The target was an anti-sigma factor antagonist from Streptomyces: MDSFSEERSARRLRVCRVTAKGRTTVPVAGEVDYLTSPRLGDELEGAVASGVERVDVDLREVSFCDCSGLNVLLDACEHARAAGVSFGVSGPVAPVVERLFQVTGVEQVLPVRMAA

The starting binder was a nanobody, numbered sequentially along its chain: DVQLVESGGGLVQPGGSLRLSCAASGFTFRRRQMGWFRQAPGKEREFIGAIFLSGESTYYAISERGRFTISRDNSKNTLYLQMNSLRPEDTAVYYCAAAREISLEYYDENVYGYWGQGTLVTVSS

Structure prediction before any mutation:
Amino acid sequence: MDSFSEERSARRLRVCRVTAKGRTTVPVAGEVDYLTSPRLGDELEGAVASGVERVDVDLREVSFCDCSGLNVLLDACEHARAAGVSFGVSGPVAPVVERLFQVTGVEQVLPVRMAA
Amino acid sequence: DVQLVESGGGLVQPGGSLRLSCAASGFTFRRRQMGWFRQAPGKEREFIGAIFLSGESTYYAISERGRFTISRDNSKNTLYLQMNSLRPEDTAVYYCAAAREISLEYYDENVYGYWGQGTLVTVSS
Repeated sequence: MDSFSEERSARRLRVCRVTAKGRTTVPVAGEVDYLTSPRLGDELEGAVASGVERVDVDLREVSFCDCSGLNVLLDACEHARAAGVSFGVSGPVAPVVERLFQVTGVEQVLPVRMAA
Repeated sequence: DVQLVESGGGLVQPGGSLRLSCAASGFTFRRRQMGWFRQAPGKEREFIGAIFLSGESTYYAISERGRFTISRDNSKNTLYLQMNSLRPEDTAVYYCAAAREISLEYYDENVYGYWGQGTLVTVSS
């Protein structure tokens, strides 16, 4: 059952890293929730620890995000700050994700950059 | 290491006002969802209200709406509860609490992992 849960998590969330010129972009697609967010966390931690100057998380293809996903983003932001790495989130995001960001006030502490 | 210290409690007459403070240390205050709870003698601890990270989103127990105001000063790591029009039934120990992580179930005491020692408010003639 645990390995089956990991398989389902992988199918619902895709995360990769693209690094160029000291900057890593982390495109995220699918659903970020309690089951999938640990994998997102691992990828973000790896990006922050990789020695780049800047990490941007691209949430354009995220169809759902709950507080588990939000807490993972906040943890990565804190780790980046402690390591001297610039960290930000890029949009646009789905309305339900935007509402979560607004309700919690997370934009006060997590730099969010909307696409021009 | 984490500390939450309430102050400002005391004896007040019915109809009076008090402002409680909660000084926080040992964690990044501006990243924490915060709440106020109270416990009257012989009763279960009850939710008063919660405040999210920026201080712009606040939520209150329906019974306390309009009399109590929660605010925070992230530059001073301090949470506040302004209580007006106090009644004898407001007599309780008041606790500030910090959430383990952000949660939309802000009224549930199990969301909060860090608690102060409490400050006693007594409303009596």

Every structure and binding outcome here was predicted from a modeled interface, and none was measured.

In this binder, Arg30Asn/Ile102Trp reduced predicted binding. Ile102, in CDR3, had nestled against the target's Leu70, Leu74 and Thr104, where tryptophan may have been too bulky. Replacing Arg30, in CDR1, removed a positive charge near the target's Arg81, yet the candidate had no reliable pose.

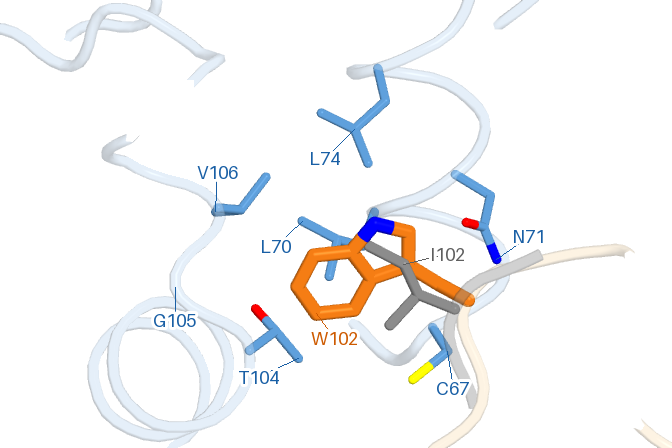
Ile102Trp is overlaid on the baseline pose near target Leu70, Leu74 and Thr104, with the old side chain gray, the new orange and target residues blue. Only one of the repeated predictions is pictured each time, with dashes for its possible hydrogen bonds; the discussion ignores those that don't recur across predictions.

With Phe52Thr/Leu104Phe, predicted affinity diminished versus the baseline, still the starting design. Phe52, in CDR2, had rested on the target's Thr104, and Leu104, in CDR3, on its Cys67 and Leu100. Shrinking one hydrophobic side chain while enlarging the other plausibly spoiled the fit, though no dependable structure showed how.

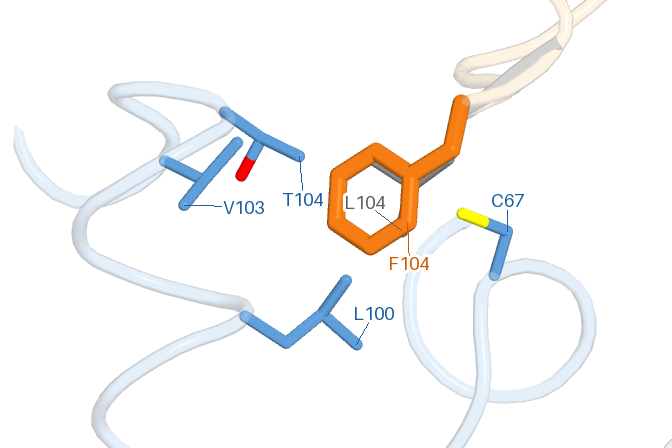
Leu104Phe is overlaid on the baseline pose beside target Cys67 and Leu100.

The predicted effect of Leu53Glu/Ser57Asp on binding was a reduction. In CDR2, Leu53 had grazed the target's Val106 and Val109, while Ser57 had hydrogen-bonded to the backbone of its Val103. The candidate could not be placed confidently; burying carboxylates against this largely nonpolar patch may have been costly.

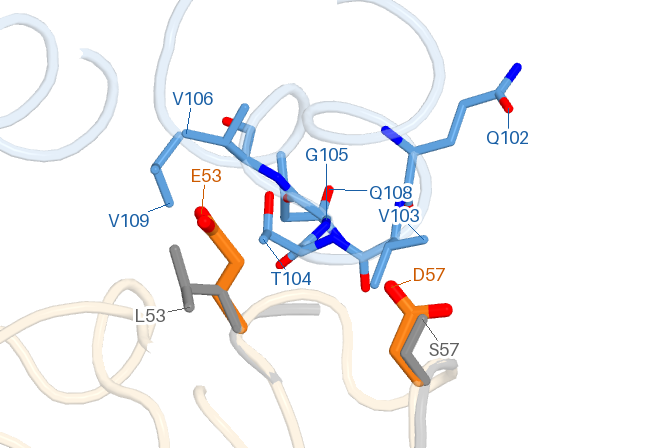
Leu53Glu/Ser57Asp is overlaid on the baseline pose near target Val103, Val106 and Val109.

Built from the baseline, Ser57Met/Ser103Val was predicted to be the weaker binder. Methionine could not supply serine's hydrogen bond to target Val103, and Ser103, in CDR3, had only brushed target Cys67. With the new pose uncertain, neither change could be singled out.

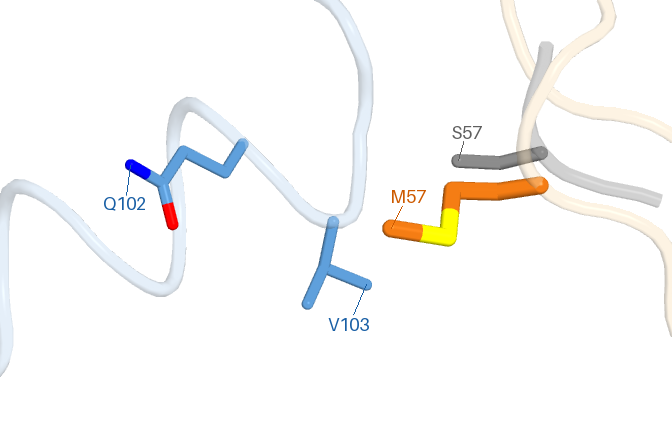
Ser57Met is shown beside target Gln102 and Val103.

For Phe52Leu/Leu104Tyr, the predicted call was reduced binding. Leucine removed the ring that had met target Thr104, while tyrosine brought bulk and a hydroxyl to the position facing target Cys67 and Leu100. No convincing pose emerged, suggesting that shape mattered as well as hydrophobicity.

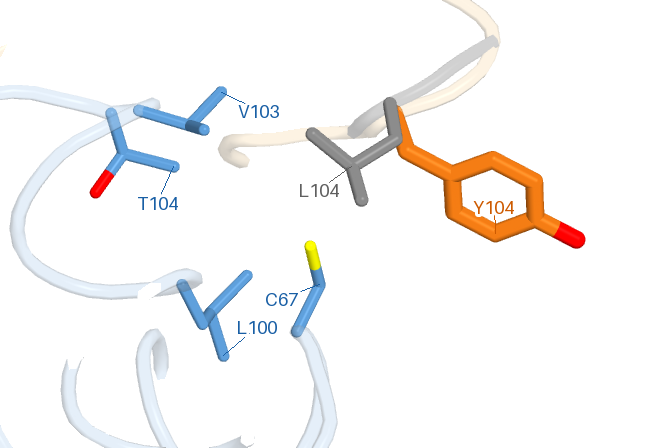
Leu104Tyr is overlaid on the baseline pose near target Cys67 and Leu100.

Modeled affinity for Glu101Thr/Ile102Tyr was compromised. In CDR3, Glu101 had lain against the target's Asn71, and Ile102 against its Leu70 and Leu74. Threonine may have fallen short, or tyrosine crowded the leucines, but the geometry was too uncertain to tell.

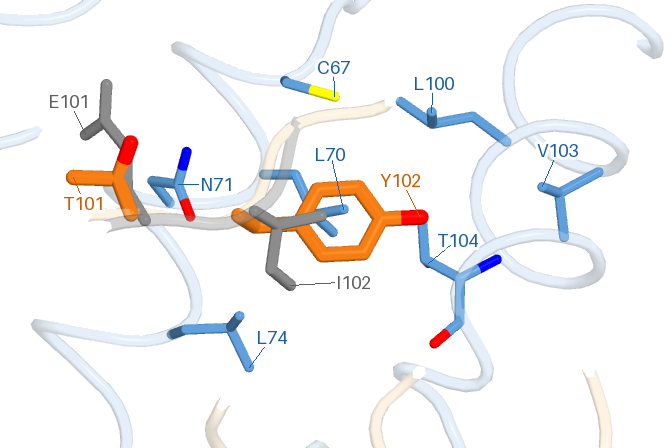
Glu101Thr/Ile102Tyr is overlaid on the baseline pose near target Leu70, Asn71 and Leu74.

In this binder, Tyr59Val/Ile102Lys lowered predicted binding. Tyr59, in CDR2, had only skimmed target Val103, so the likelier cost was lysine's charge among the target leucines that Ile102 had covered. No trustworthy pose was available to check this.

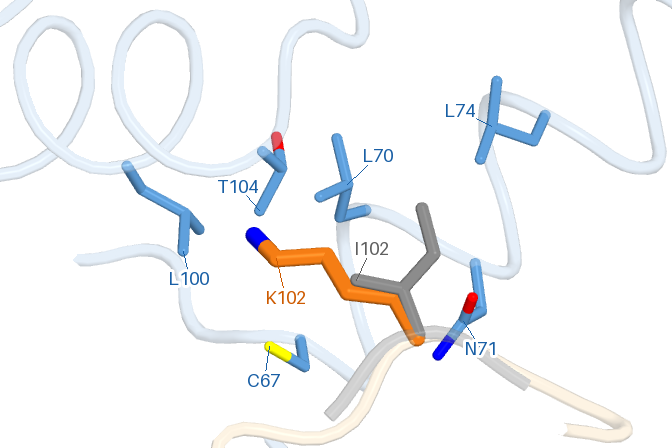
Ile102Lys is overlaid on the baseline pose beside target Leu70 and Leu74.

With Thr28Ala/Phe52Thr, expected affinity fell below the baseline's. Thr28, in CDR1, had made no steady contact, which pointed to the loss of the binder's Phe52 ring from target Thr104. As with the earlier threonine there, the complex was poorly defined.

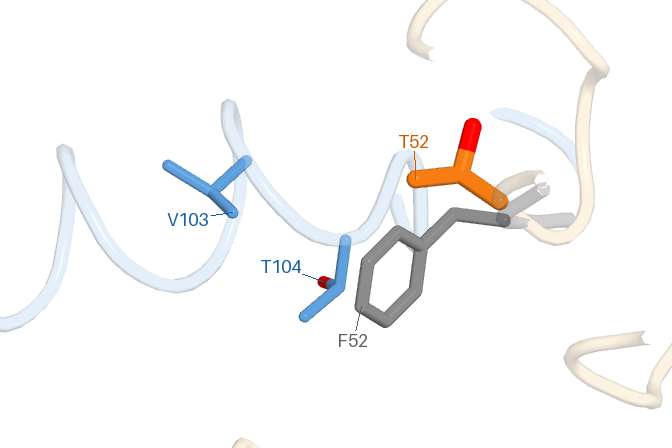
Phe52Thr is overlaid on the baseline pose beside target Val103 and Thr104.

The computed effect of Glu101Ser/Ser103Ile on binding was a reduction. Serine shortened the side chain that had reached target Asn71, and isoleucine added branched bulk near target Cys67. Either might have disturbed CDR3, whose placement was no longer clear.

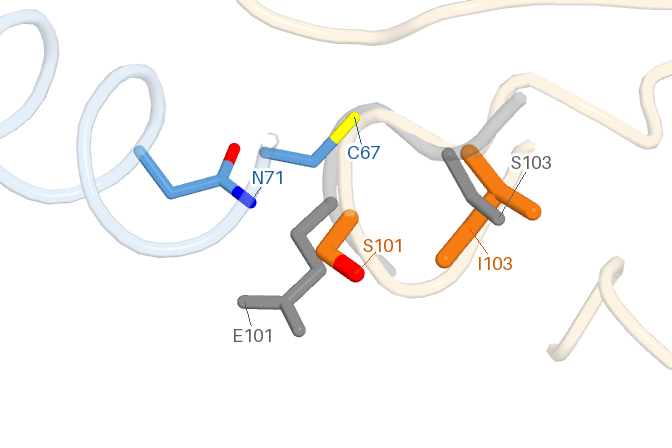
Glu101Ser/Ser103Ile is shown with target Cys67 and Asn71.

The Arg31Glu/Ser103Tyr candidate was modeled as a weaker binder than the baseline. Arg31, in CDR1, had formed a salt bridge with the target's Asp75 and a hydrogen bond to its Leu74 backbone. Glutamate could have been repelled by target Asp75 and Glu78, although the unsettled pose left the bulky tyrosine under suspicion too.

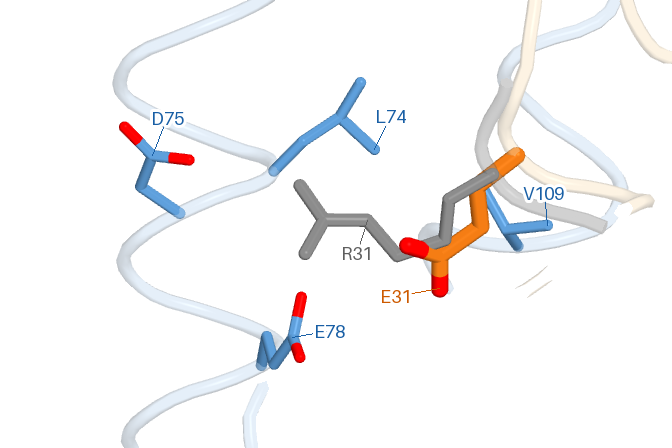
Arg31Glu is shown near target Leu74, Asp75 and Glu78.

For Ile102Tyr/Leu104Tyr, the prediction was reduced binding. The two aliphatic CDR3 residues had covered a target patch including Cys67, Leu70, Leu74 and Leu100. Rigid rings with polar tips probably suited it less well, and no credible arrangement emerged.

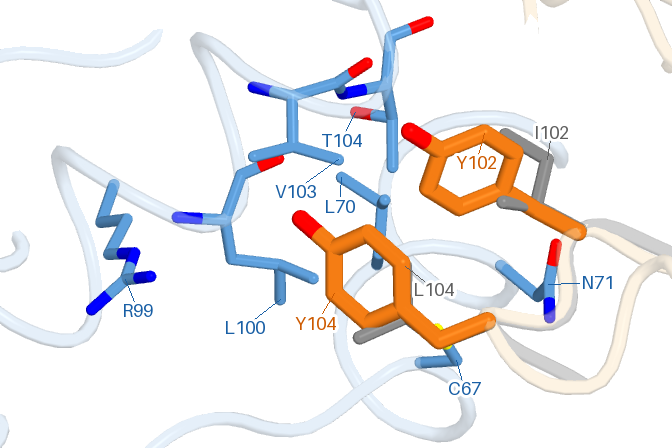
Ile102Tyr/Leu104Tyr is overlaid on the baseline pose near target Cys67, Leu70 and Leu100.

Predicted affinity for Phe52Tyr/Leu53Arg was compromised. The changes added a hydroxyl to the ring beside target Thr104 and a charge near target Val106 and Val109. The pose was doubtful, but together with the earlier glutamate, this suggested that binder position 53 disfavored either charge.

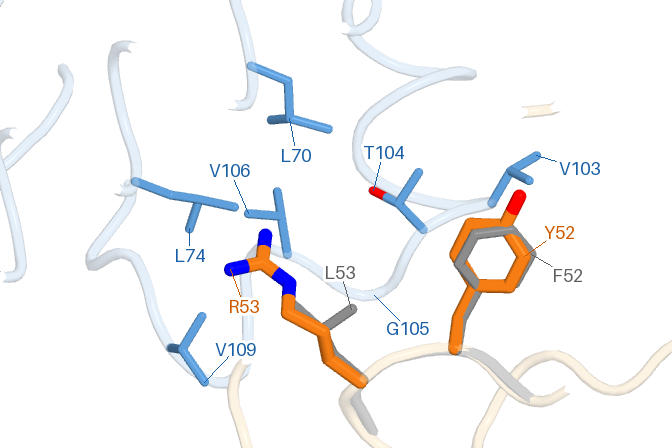
Phe52Tyr/Leu53Arg is overlaid on the baseline pose near target Thr104, Val106 and Val109.

In this binder, Arg31Leu/Ser57Lys boosted predicted binding and became the baseline. Position 31 gave up its contacts with target Leu74 and Asp75 for hydrophobic contact with target Val109. Lys57 leaned on target Val103, presumably through its long aliphatic stem, in place of serine's hydrogen bond. Elsewhere, binder Thr28 gained a hydrogen bond to target Glu78 and binder Leu53 settled against target Val109, while binder Leu104 lost target Leu100. Nonpolar contact may have outweighed the lost salt bridge, though neither change was tested alone.

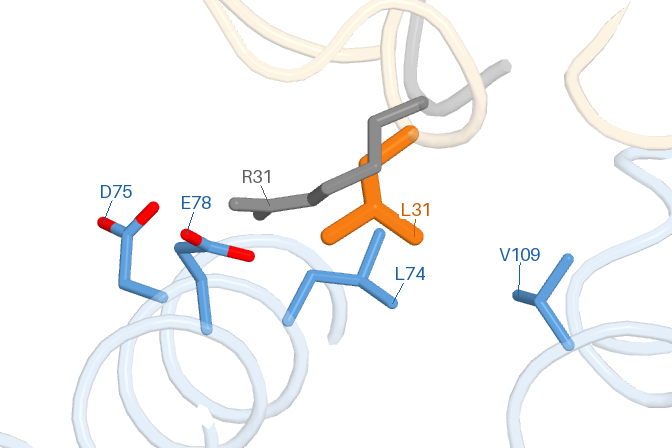
Arg31Leu is shown with target Leu74, Asp75, Glu78 and Val109.

With Ser54Val/Ile102Leu, predicted affinity improved over the new baseline, and both changes were kept. Val54, in CDR2, touched target Gln108 as serine had. Leu102 retained the contact with target Thr104 and its own backbone's hydrogen bond to target Asn71, but met the target's Leu70 instead of Leu74. Branching farther from the backbone may have fitted this hydrophobic site better, although valine could also have contributed.

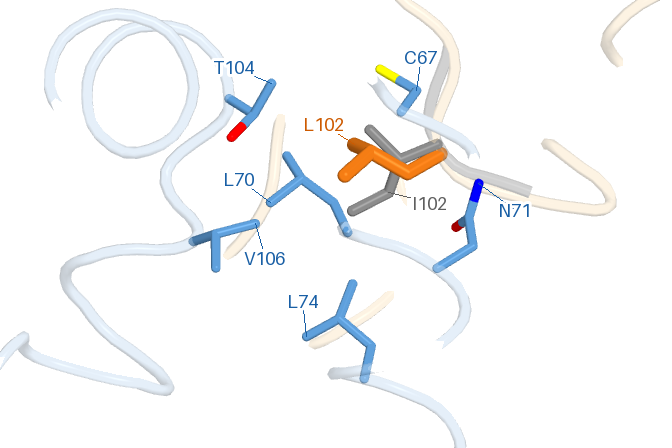
Ile102Leu is shown among target Leu70, Asn71, Leu74 and Thr104.

The predicted effect of Glu56Gly/Ala99Gly on binding was an improvement, and this candidate became the baseline. In CDR2, Glu56 had rested against target Gln108, whereas glycine only skimmed the target from Gln102 to Gly105. Position 99, in CDR3, made no steady contact before or after. The gains lay elsewhere: binder Arg30 formed a salt bridge with target Glu78, and binder Leu53 left target Leu74 to lie against target Thr104, their backbones hydrogen-bonded. Binder Val54 lost target Gln108, and binder Tyr59 lost a hydrogen bond to target Val103. Glycine's flexibility may have let the loops reseat.

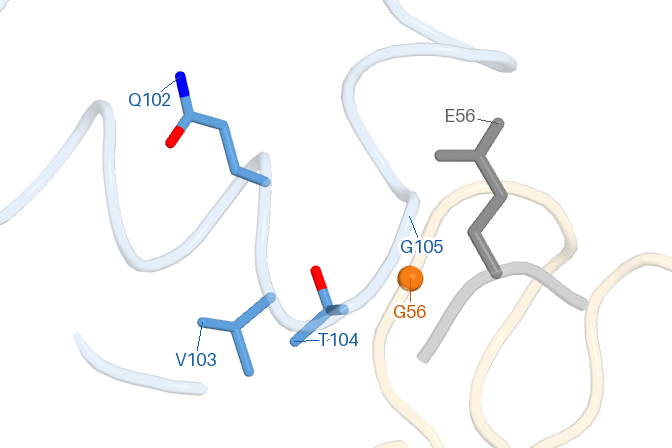
Glu56Gly is shown near target Gln102 through Gly105, with the old binder overlaid on the new pose.

Built from that baseline, Gly55Arg/Ser103Arg was predicted to be a far weaker binder. Arg55, in CDR2, made a backbone hydrogen bond to target Gln108, but Arg103 found no steady partner. Binder Leu53 shifted from the target's Thr104 and Val106 to its Leu74, and the salt bridge from binder Arg30 disappeared. The large side chains may have displaced the loops, at a cost that new contacts did not repay.

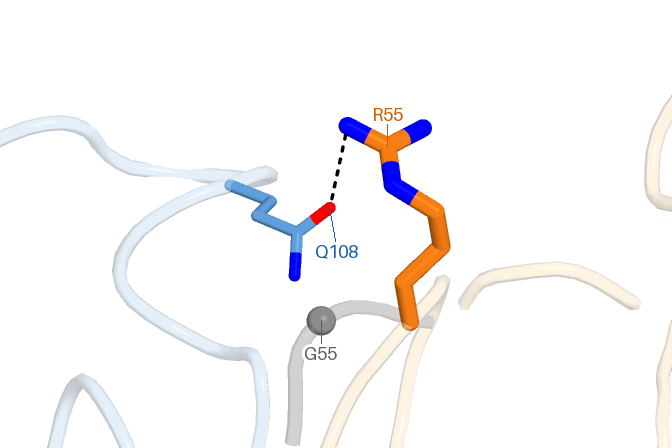
Gly55Arg is shown beside target Gln108.

For Glu101Asn/Leu104Met, the predicted call was essentially unchanged binding, so the baseline stayed. Asn101 still touched target Asn71, without glutamate's hydrogen bond, and Met104 kept target Cys67 but not Leu100. Those lost contacts seemed dispensable here, with a polar residue and a flexible hydrophobic one serving about as well.

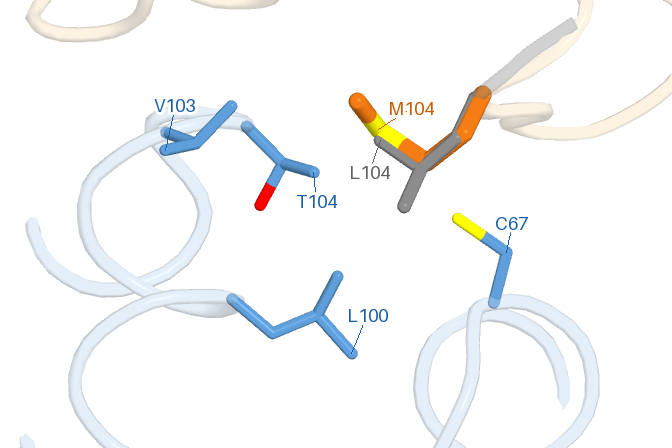
Leu104Met is shown near target Cys67 and Leu100.

Computed affinity for Gly56Glu/Leu102Ile was severely compromised. Both changes restored starting residues. Glu56 found no steady contact, and Ile102 held the target's Asn71 and Leu74 but lost its Cys67 and Leu70. Binder Arg30 lost its salt bridge, binder Leu53 no longer nestled against target Thor104, and binder Lys57 traded its backbone hydrogen bond with target Val103 for a bond to the target's Gln102 backbone. This supported the value of Gly56, Leu102 or both, without separating them.

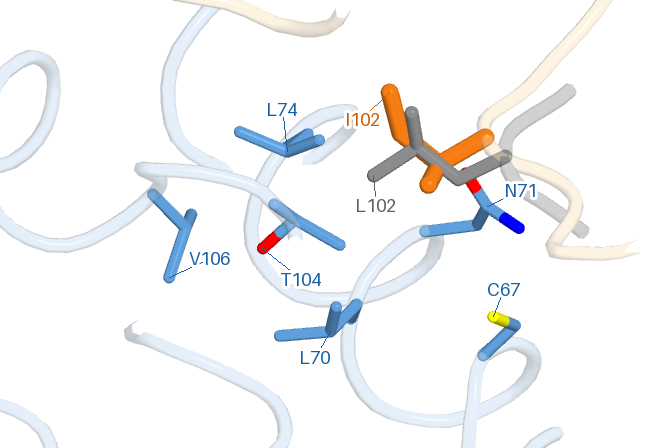
Leu102Ile is shown among target Cys67, Leu70, Asn71 and Leu74.

The best design carried Arg31Leu/Ser54Val/Glu56Gly/Ser57Lys/Ala99Gly/Ile102Leu, had a confidently modeled interface and was predicted to bind far better than the start: DVQLVESGGGLVQPGGSLRLSCAASGFTFRLRQMGWFRQAPGKEREFIGAIFLVGGKTYYAISERGRFTISRDNSKNTLYLQMNSLRPEDTAVYYCAAGRELSLEYYDENVYGYWGQGTLVTVSS

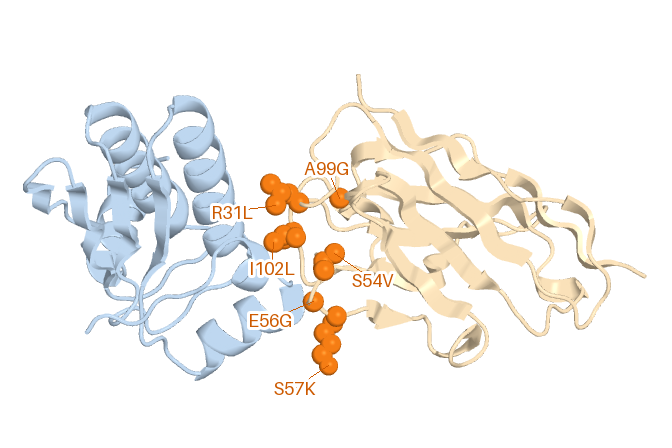
The final complex is shown with the target pale blue, the binder pale orange and side chains that differ from the start as orange spheres.

Overall, the predictions favored aliphatic CDR3 side chains on the target's hydrophobic helices: leucine at binder position 102 against Cys67, Leu70 and Leu74, and leucine or methionine at 104 against Cys67. Glutamate or asparagine at 101 served beside target Asn71. In CDR2, they favored Phe52 and Leu53 around target Thr104 and Lys57 on target Val103, despite the target's nearby Arg99, with hydrogen bonds joining the two backbones. In CDR1, Leu31 covered target Val109 while Arg30 paired with target Glu78. Small residues at binder positions 55, 56, 99 and 103 appeared to give the loops room.

Because changes came in pairs, the warnings for single positions remained inferences. The predictions disfavored aromatic rings at binder positions 102 and 104, charge at 53 or 102, acids at 31 or 57, added bulk at 55 or 103, and every replacement tried for Phe52.